Designing a minibinder for an alpha/beta hydrolase

How can a small protein grip a surface that mixes exposed backbone, oily side chains and positive charges? It must pair hydrogen bonds and cover nonpolar patches without stranding a charge away from water. Here that surface belongs to an alpha/beta hydrolase family protein from Alphaproteobacteria. All structures and binding effects below are computed, not measured.

Target sequence: FKAAATQKPVINWTSEVLTTDGYNFMAAYWFGKMPWEDPQGYWARSPLSLVGNVKTPTLVVVGEDDHRTPPSEAEQYYDALALRGVPTALIRVPGASHHGLAERPSQSAAKARAILAWFDRFK

Starting binder, 83 residues: QLLPLLYPARDSEVAFRLDDDRIAIVEMDLDPDGRLVLRFFIATPDGSTSREVGRATIDVRGLTAEEVERQSDRFAREALRRQ

Backbone model:
């Protein structure tokens, strides 16, 4: 594919469960263990473990006030792609919460404009 | 031709360009029971029109990221093939 845009990513389950406001669901129900009890299991389930396969130019978008999927997840994805030489950019939307970016794709004007510009750049 | 899909914990999406006139959108929502709901859309690049073209559910408990990506990839290919 010529271009992709990801919004509000979770890339690293170890960092996510320790920074999200949704902690009590993730550790108890999805993994059954804390990150220090099964670090290999957390890694194997983390999308970051697959970042070596990503070749598509990727825009990463997150709300600066997102406490569900915090900006640190988007930053890890951006930095991993940049370190691999994959064309990438990071946009942190000022004042945007998790739900402010959970709108349908056609509804967030600033987000939609950035995604359109990215896709136009990689026609 | 399949994008590597990175599954998030909740309420996230990935968009990718199919051609000059179309983008594919995968909306992802992971519920408390460990079910990842994927919704697949085709849209114009400016987002003025969009339509849902498929959906899938994956129980991600006990799966690696590679296994989740493989299933997501298969469902995305199936949903987009009809478009």
């Amino acid at each position: 594919f010529k271009a992709a845009a990801t919004q509000k990513p979770v890339i690293n389950w170890t960092s996510e469960v320790l920074t999200t406001d949704g902690y009590n669901f993730m550790a108890a129900y999805w993994f059954g263990k804390m990150p220090w009890e099964d670090p290999q299991g957390y890694w194997a389930r983390s999308p970051l473990s697959l970042v070596g396969n990503v070749k598509t130019p990727t825009l990463v978008v997150v709300g600066e006030d997102d406490h569900r999927t915090p900006p640190s997840e988007a930053e890890q994805y951006y930095d991993a792609l940049a370190l691999r030489g994959v064309p990438t950019a990071l946009i942190r939307v000022p004042g945007a919460s998790h739900h402010g970016l959970a709108e349908r794709p056609s509804q967030s004007a600033a987000k939609a404009r950035a995604i359109l510009a990215w896709f136009d750049r990689f026609k | 031709q399949l994008l590597p899909l990175l599954y998030p914990a909740r309420d996230s999406e990935v968009a990718f360009r199919l051609d000059d006139d179309r983008i594919a959108i995968v909306e992802m929502d992971l519920d408390p029971d460990g079910r990842l709901v994927l919704r697949f859309f085709i849209a114009t690049p400016d987002g003025s029109t969009s339509r849902e073209v498929g959906r899938a559910t994956i129980d991600v408990r006990g799966l690696t990221a590679e296994e989740v990506e493989r299933q997501s990839d298969r469902f995305a290919r199936e949903a987009l093939r009809r478009q």

Each design is made from the best so far, called the reference, and compared with it. Edits are always to the binder, and target residues are identified as such.

1. What follows from changing Pro8 to Leu and Arg10 to Phe, in a loop where Pro8 grazes target Val10 and Trp13, and Arg10 lies near the like charge of target Arg68? The modelled interaction stays about the same, so the starting binder remains the reference. Leu8 meets target Trp13 and Pro47, while Phe10 settles among target Val10, Trp13, Met26, Arg68 and Thr69. These contacts do not explain the lack of gain.

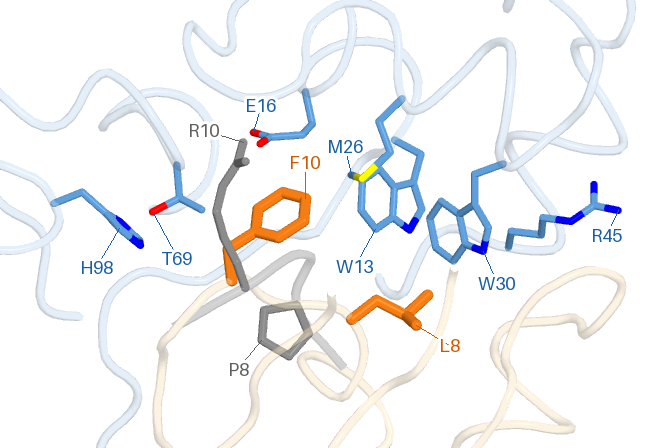
Arg10 to Phe and Pro8 to Leu near target Trp13, Met26 and Thr69, with old side chains gray, new ones orange and target residues blue. Each close-up shows one of several predicted models, with close polar atoms joined by dashes; only those that persist from model to model count as bonds in the text.

2. Suppose Pro8 to Leu is paired with Arg17 to Pro. What happens, given that Arg17, in the first strand, pairs with the backbone of target Ala3, contacts target Phe119 and Lys123, and forms a salt bridge with target Asp120? The modelled interaction gets stronger, and this becomes the reference. Leu8 touches target Trp13. Pro17 gives up the polar bonds but rests against target Ala3 and Phe119. A rigid nonpolar ring may suit this patch, though neither edit is tested alone.

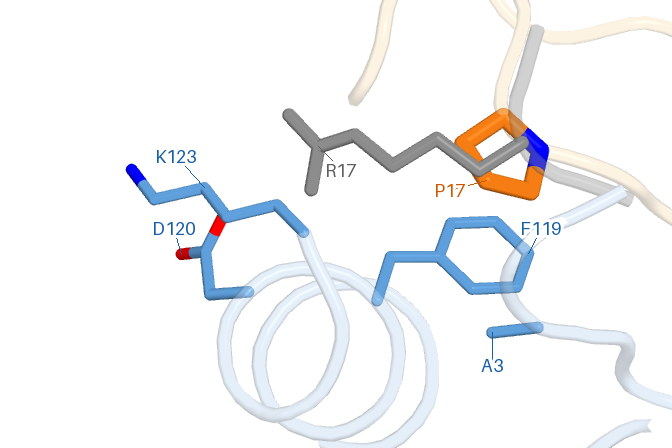
Arg17 to Pro beside target Ala3, Phe119, Asp120 and Lys123.

3. Loop residue Ala9 touches target Val10, and helix residue Glu66 touches target Leu50. What do Ala9 to Gly and Glu66 to Arg do? They are expected to make little difference and are not kept. Gly9 only brushes target His98, and Arg66 still meets target Leu50, perhaps because either charged residue offers it a stretch of carbon chain.

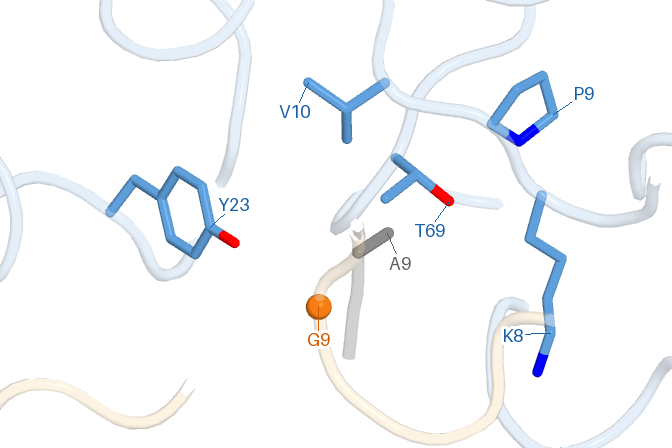
Ala9 to Gly near target Lys8, Pro9 and Val10.

4. What if Ala9 to Gly and Glu66 to Arg come with Arg10 to Phe, replacing a residue that lies near target Arg68 and makes a backbone hydrogen bond to target His98? The combination is expected to help and becomes the reference. The binder shifts, and Phe10 nestles among target Val10, Trp13, Glu16, Tyr23, Arg68 and Thr69. Only Phe10 separates this from design 3, so it earns credit here, probably for covering nonpolar surface and removing a repulsion. Since design 1 shows no gain, its benefit seems to depend on other edits, perhaps the flexible Gly9.

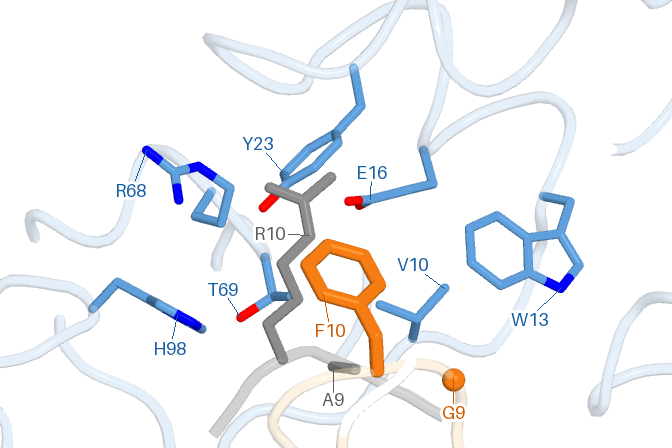
Arg10 to Phe and Ala9 to Gly near target Val10, Trp13, Tyr23 and Arg68.

5. How do Gly9 to Met, Leu63 to Lys and Ala65 to Trp fare? Gly9 skims target Val10, Trp13 and Pro47, and Leu63 skims target Arg45. In the helix, Ala65 bonds backbone to backbone with target Ala44 and touches target Arg45 and Leu50. The modelled interaction gets much weaker, and the reference stands. Trp65 keeps the bond and also reaches target Ser46 and Pro47, Met9 lies along target Lys8 to Val10, and Lys63 stays peripheral. Bulk at 9 or 65 may disturb the fit, as binder Leu5 loses target Leu50.

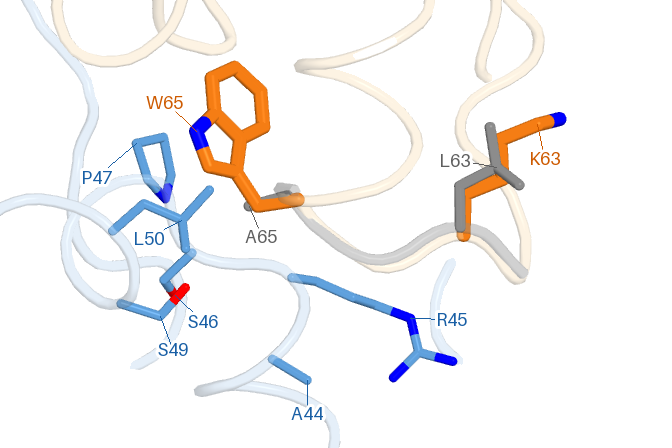
Ala65 to Trp and Leu63 to Lys near target Ala44, Arg45, Pro47 and Leu50.

6. At two of those lightly touching positions, what comes of Gly9 to Val and Leu63 to Trp? The pair is expected to hurt and is dropped. Val9 presses against target Val10 and Trp13, while Trp63 hardly engages. Binder Tyr7 loses its hydrogen bond to target Trp13, and binder Leu8 leaves target Thr6, suggesting that a branched residue at 9 reshapes the loop.

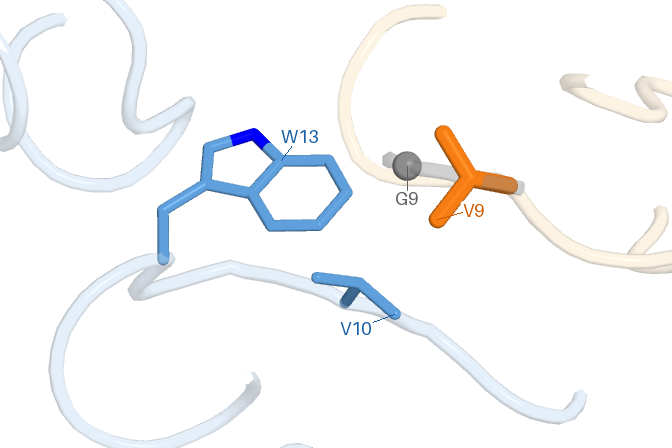
Gly9 to Val beside target Val10 and Trp13.

7. Strand residue Ala15 pairs with the backbone of target Ala5, and loop residue Asp20 forms a salt bridge with target Lys123. What is the effect of Ala15 to Arg with Asp20 to Ala? The modelled interaction weakens, so neither is kept. Arg15 preserves the pairing and reaches target Ile115 and Phe119, but approaches the positive target Lys111. Ala20 makes no lasting contact. Repulsion, the missing salt bridge or both could be responsible.

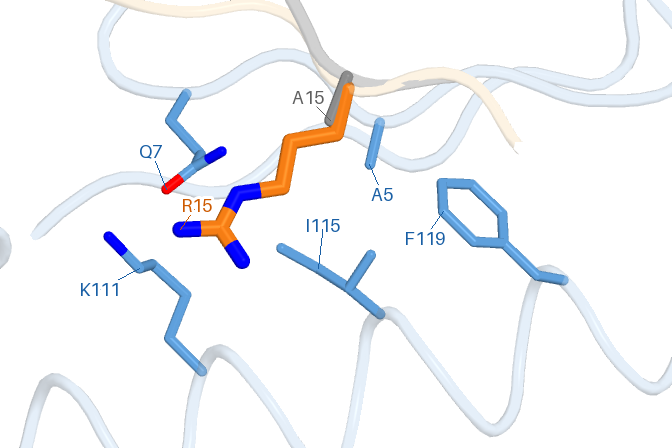
Ala15 to Arg near target Ala5, Lys111, Ile115 and Phe119.

8. Phe10 occupies its pocket by target Trp13, strand residue Leu30 touches target Trp13 and Trp30, and Asp33 has no regular partner. What do Phe10 to Met, Leu30 to Tyr and Asp33 to Tyr bring? They are expected to hurt, leaving the reference in place. Met10 lies against target Met26 and Arg68, Tyr30 touches only target Trp30, and Tyr33 makes a backbone hydrogen bond to target Tyr29. A flexible chain may fill the pocket less well than a ring, but the tyrosines could share the blame.

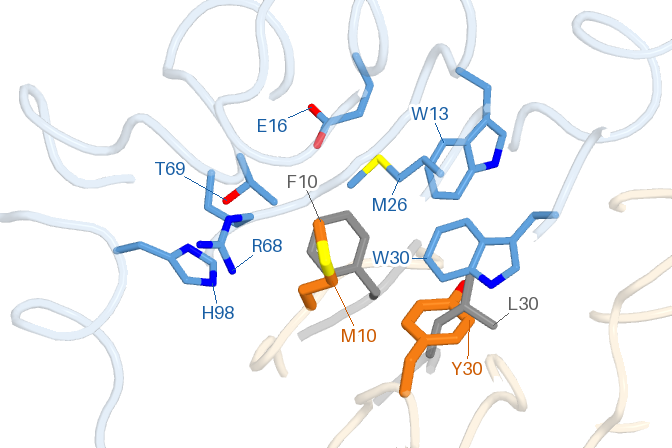
Phe10 to Met and Leu30 to Tyr near target Trp13, Met26, Trp30 and Arg68.

9. What about Phe10 to Tyr in the same pocket, together with Asp31 to Glu, where Asp31 makes a backbone hydrogen bond to target Trp30? The modelled interaction is essentially unchanged, as is the reference. Tyr10 contacts target Met26 and Arg68, and Glu31 loses its hold. Met10 has similar partners, so the large aromatic ring may matter more than exactly what it touches.

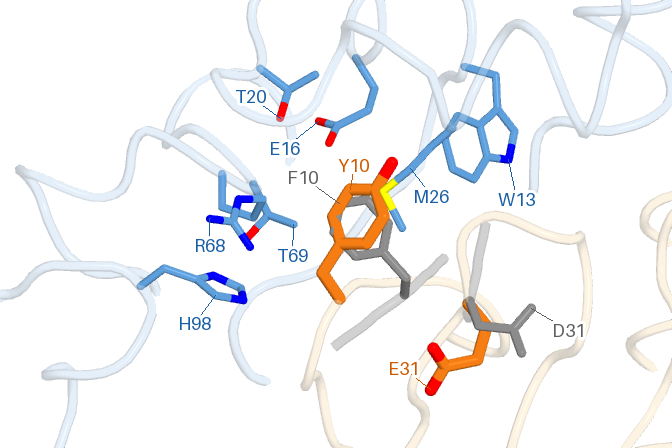
Phe10 to Tyr and Asp31 to Glu, with target Trp13, Met26 and Arg68.

10. Where does Phe10 to His, again in that pocket, lead when combined with Arg61 to Leu, at a loop position grazing target Trp30? The modelled interaction gets weaker, and the design is set aside. Leu61 gains contact with target Trp30, but His10 makes only a backbone hydrogen bond to target His98. A smaller, more polar ring is probably a poorer filling, though the edits are not separated.

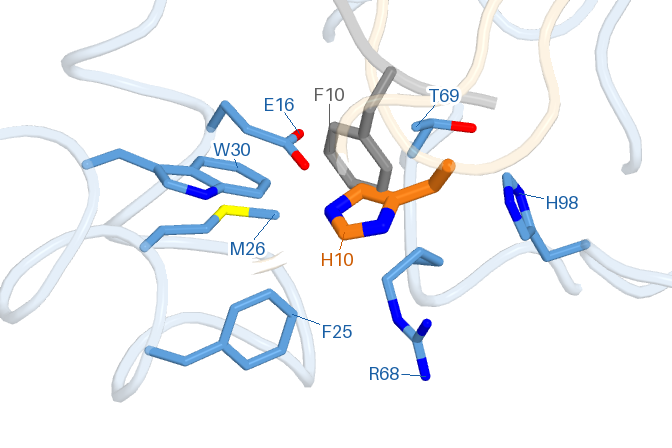
Phe10 to His near target Met26, Arg68, Thr69 and His98.

11. Near the binder's amino terminus, Leu2 bonds to the backbone of target Phe1, and Leu5 touches target Leu50, Val54 and Tyr77. What results from Leu2 to Pro and Leu5 to Met? The expected effect is about neutral, and the reference holds. Pro2, lacking an amide hydrogen, loses the bond, and Met5 only brushes target Val54. These contacts appear dispensable.

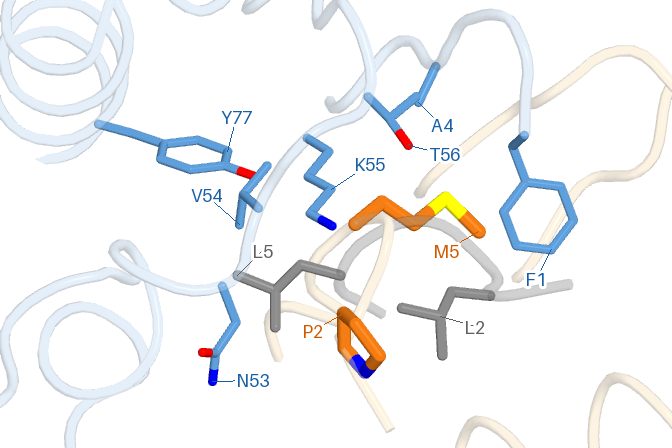
Leu5 to Met and Leu2 to Pro near target Phe1, Val54 and Tyr77.

12. Ser12 skims target Gln7, Lys8 and Pro9, Leu18 touches target Phe1, and Asp33 is free. How do Ser12 to Lys, Leu18 to Phe and Asp33 to Thr turn out? They are expected to hurt and are discarded. Lys12 lies against target Lys8, Phe18 loses target Phe1, and Thr33 just reaches target Trp30. Neighbouring lysines and the lost nonpolar contact are both plausible costs.

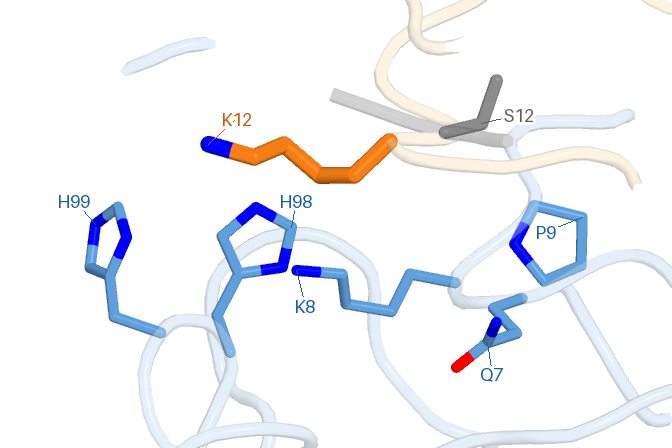
Ser12 to Lys beside target Gln7, Lys8 and Pro9.

13. Leu8 now sits against target Thr6, Pro9 and Tyr77 and pairs with the backbone of target Val10. What happens with Leu8 to Glu, plus Leu2 to His and Ala15 to Gln at the backbone bonds to target Phe1 and Ala5? The modelled interaction weakens, and none is retained. Glu8 leaves its site to hover near target Arg68 and His99, His2 loses contact, and Gln15 keeps its pairing while reaching target Ile115 and Phe119. A charge probably suits Leu8's largely nonpolar niche badly.

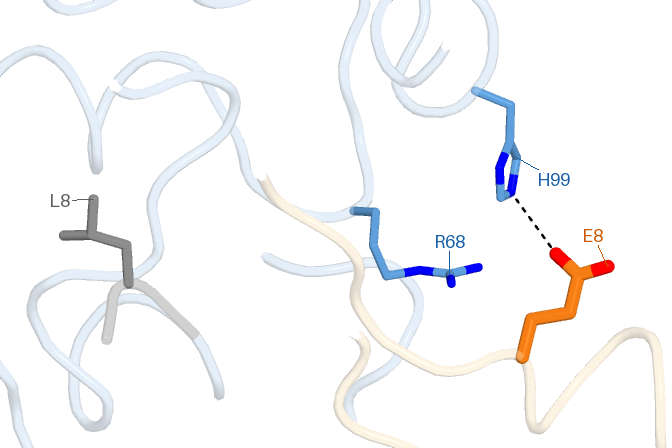
Leu8 to Glu near target Arg68 and His99, with the old binder laid onto the new pose.

14. With Leu8 in that niche and Ala65 against target Ala44, Arg45 and Leu50, what do Leu8 to Phe and Ala65 to Asp do? They are expected to hurt badly, so the reference stays. Phe8 moves to target Trp13, abandoning the bond to target Val10. Asp65 touches target Arg45 but loses target Ala44 and Leu50. Losing backbone anchors in separate regions may explain the size of the drop.

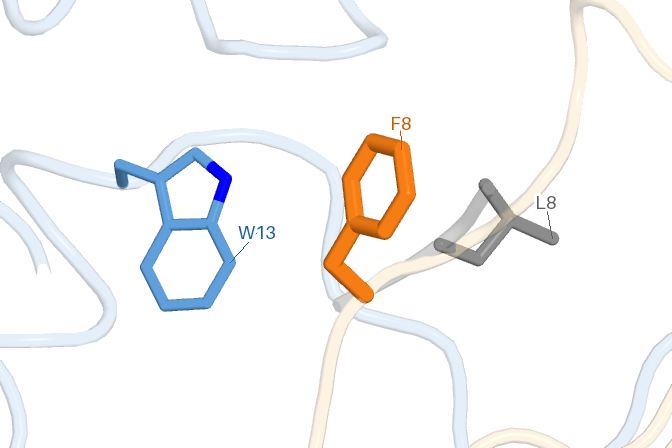
Leu8 to Phe beside target Trp13, with the old binder laid onto the new pose.

15. Ser12 lightly touches target Gln7, Lys8 and Pro9, while Leu30 rests against target Trp13 and Trp30. What is the outcome of Ser12 to Ala and Leu30 to Ala? The modelled interaction gets stronger, making this the reference. Ala12 touches as lightly as serine, Ala30 has no lasting partner, and binder Phe10 loses target Val10, Arg68 and Thr69, now lying against target Trp13 and Trp30. The contacts do not explain the gain, and neither edit can be credited alone.

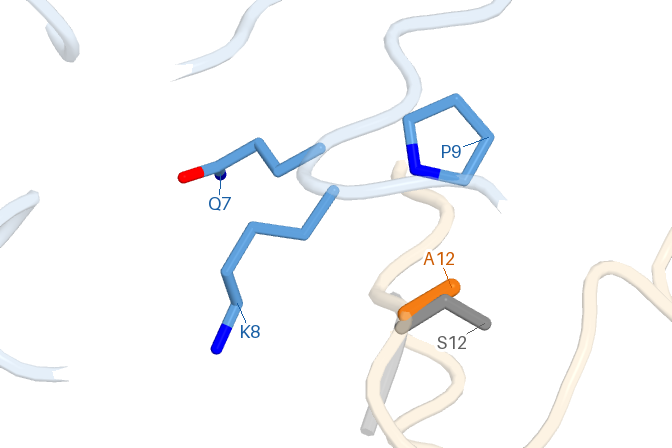
Ser12 to Ala beside target Gln7, Lys8 and Pro9.

16. Arg61 now touches and hydrogen-bonds to target Tyr29, while Ala15 and Ala65 bond to the backbones of target Ala5 and Ala44. What follows from Ala15 to Gly, Arg61 to Ile and Ala65 to Asn? The modelled interaction gets far weaker, and the edits are dropped. No reliable arrangement emerges, so new contacts cannot be assigned. Glycine may loosen the strand, isoleucine lacks arginine's polar tip, and asparagine may fit poorly beside target Leu50.

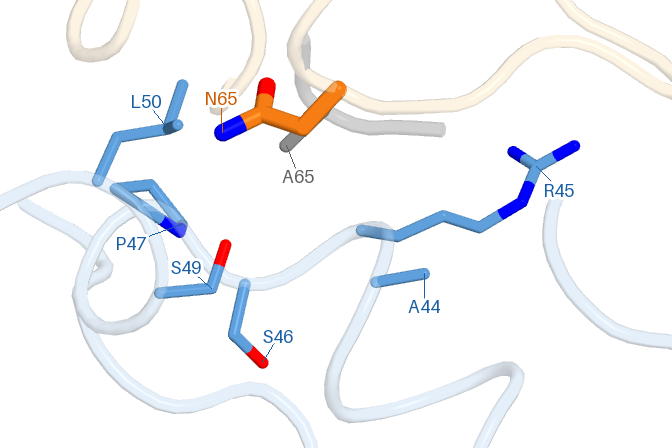
Ala65 to Asn, with target Ala44, Arg45 and Leu50.

17. How does Leu8 to Tyr, in the niche by target Thr6, Pro9 and Tyr77, combine with Ala15 to Arg, opposite target Ala5? The pair is expected to hurt and is not carried forward. Tyr8 relocates to target Trp13 and Trp30, losing the bond to target Val10, and binder Phe10 loses target Trp30. Arg15 again approaches target Lys111. As with Phe8, the ring seems ill-shaped for leucine's place.

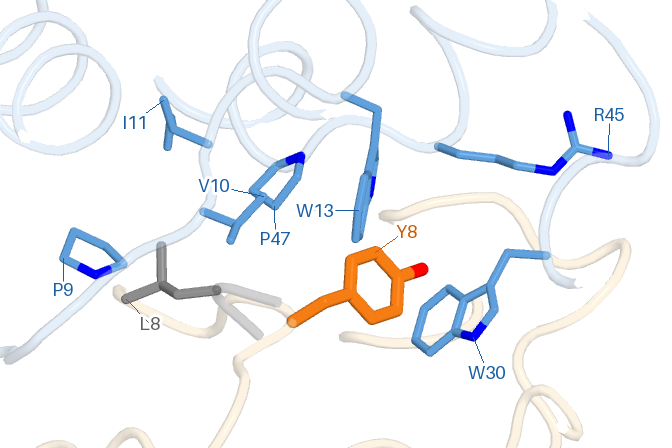
Leu8 to Tyr near target Pro9, Val10, Trp13 and Trp30.

18. Leu2 bonds to the backbone of target Phe1, and Leu63 skims target Arg45. What do Leu2 to Ile and Leu63 to Ala change? The modelled interaction holds about level, and the reference remains. Both new residues keep those contacts, suggesting that neither leucine side chain contributes much.

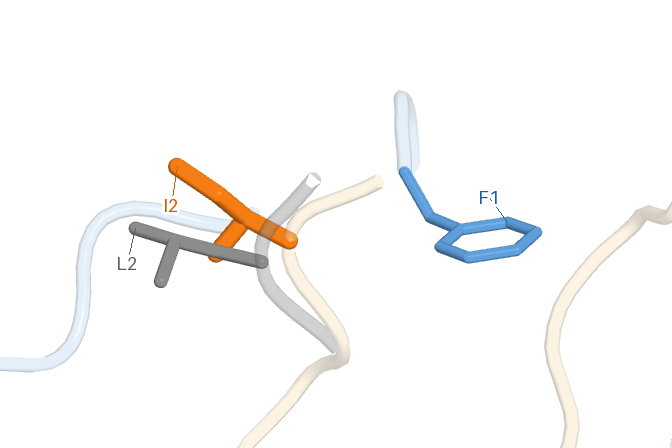
Leu2 to Ile beside target Phe1.

The best overall is design 15, whose modelled interaction is far stronger than the starting binder's, with a confidently predicted interface. It carries Pro8 to Leu, Ala9 to Gly, Arg10 to Phe, Ser12 to Ala, Arg17 to Pro, Leu30 to Ala and Glu66 to Arg.

Final binder: QLLPLLYLGFDAEVAFPLDDDRIAIVEMDADPDGRLVLRFFIATPDGSTSREVGRATIDVRGLTAREVERQSDRFAREALRRQ

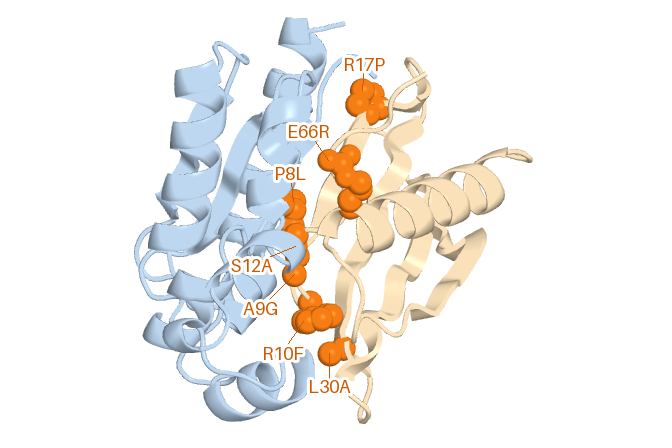
The whole final complex, with the target pale blue, the binder pale orange and side chains that differ from the start as orange spheres.

What does this target want? The predictions favor a binder that combines backbone pairing with closely fitting nonpolar side chains, although grouped edits leave most individual preferences inferred. In the binder's first loop, they favor Leu8 against target Thr6, Pro9 and Tyr77, a flexible Gly9, and a large aromatic ring at 10, Phe or perhaps Tyr, with Tyr7 bonded to target Trp13. In the strand, Glu13 and Ala15 pair with target Gln7 and Ala5, while Pro17 and Ile23 cover target Phe119. At the helix, Ala65 bonds to target Ala44 and fits against target Arg45 and Leu50. Alanine suits binder positions 12 and 30 in combination, and positions 2 and 63 tolerate some variation.

The predictions argue against aromatic or acidic residues at binder position 8, bulk at 9, and positive charge facing target Lys8, Arg68 or Lys111. They also favor leaving Ala15 and Ala65 alone: every design replacing either is expected to hurt, and those replacing Ala65 to hurt most.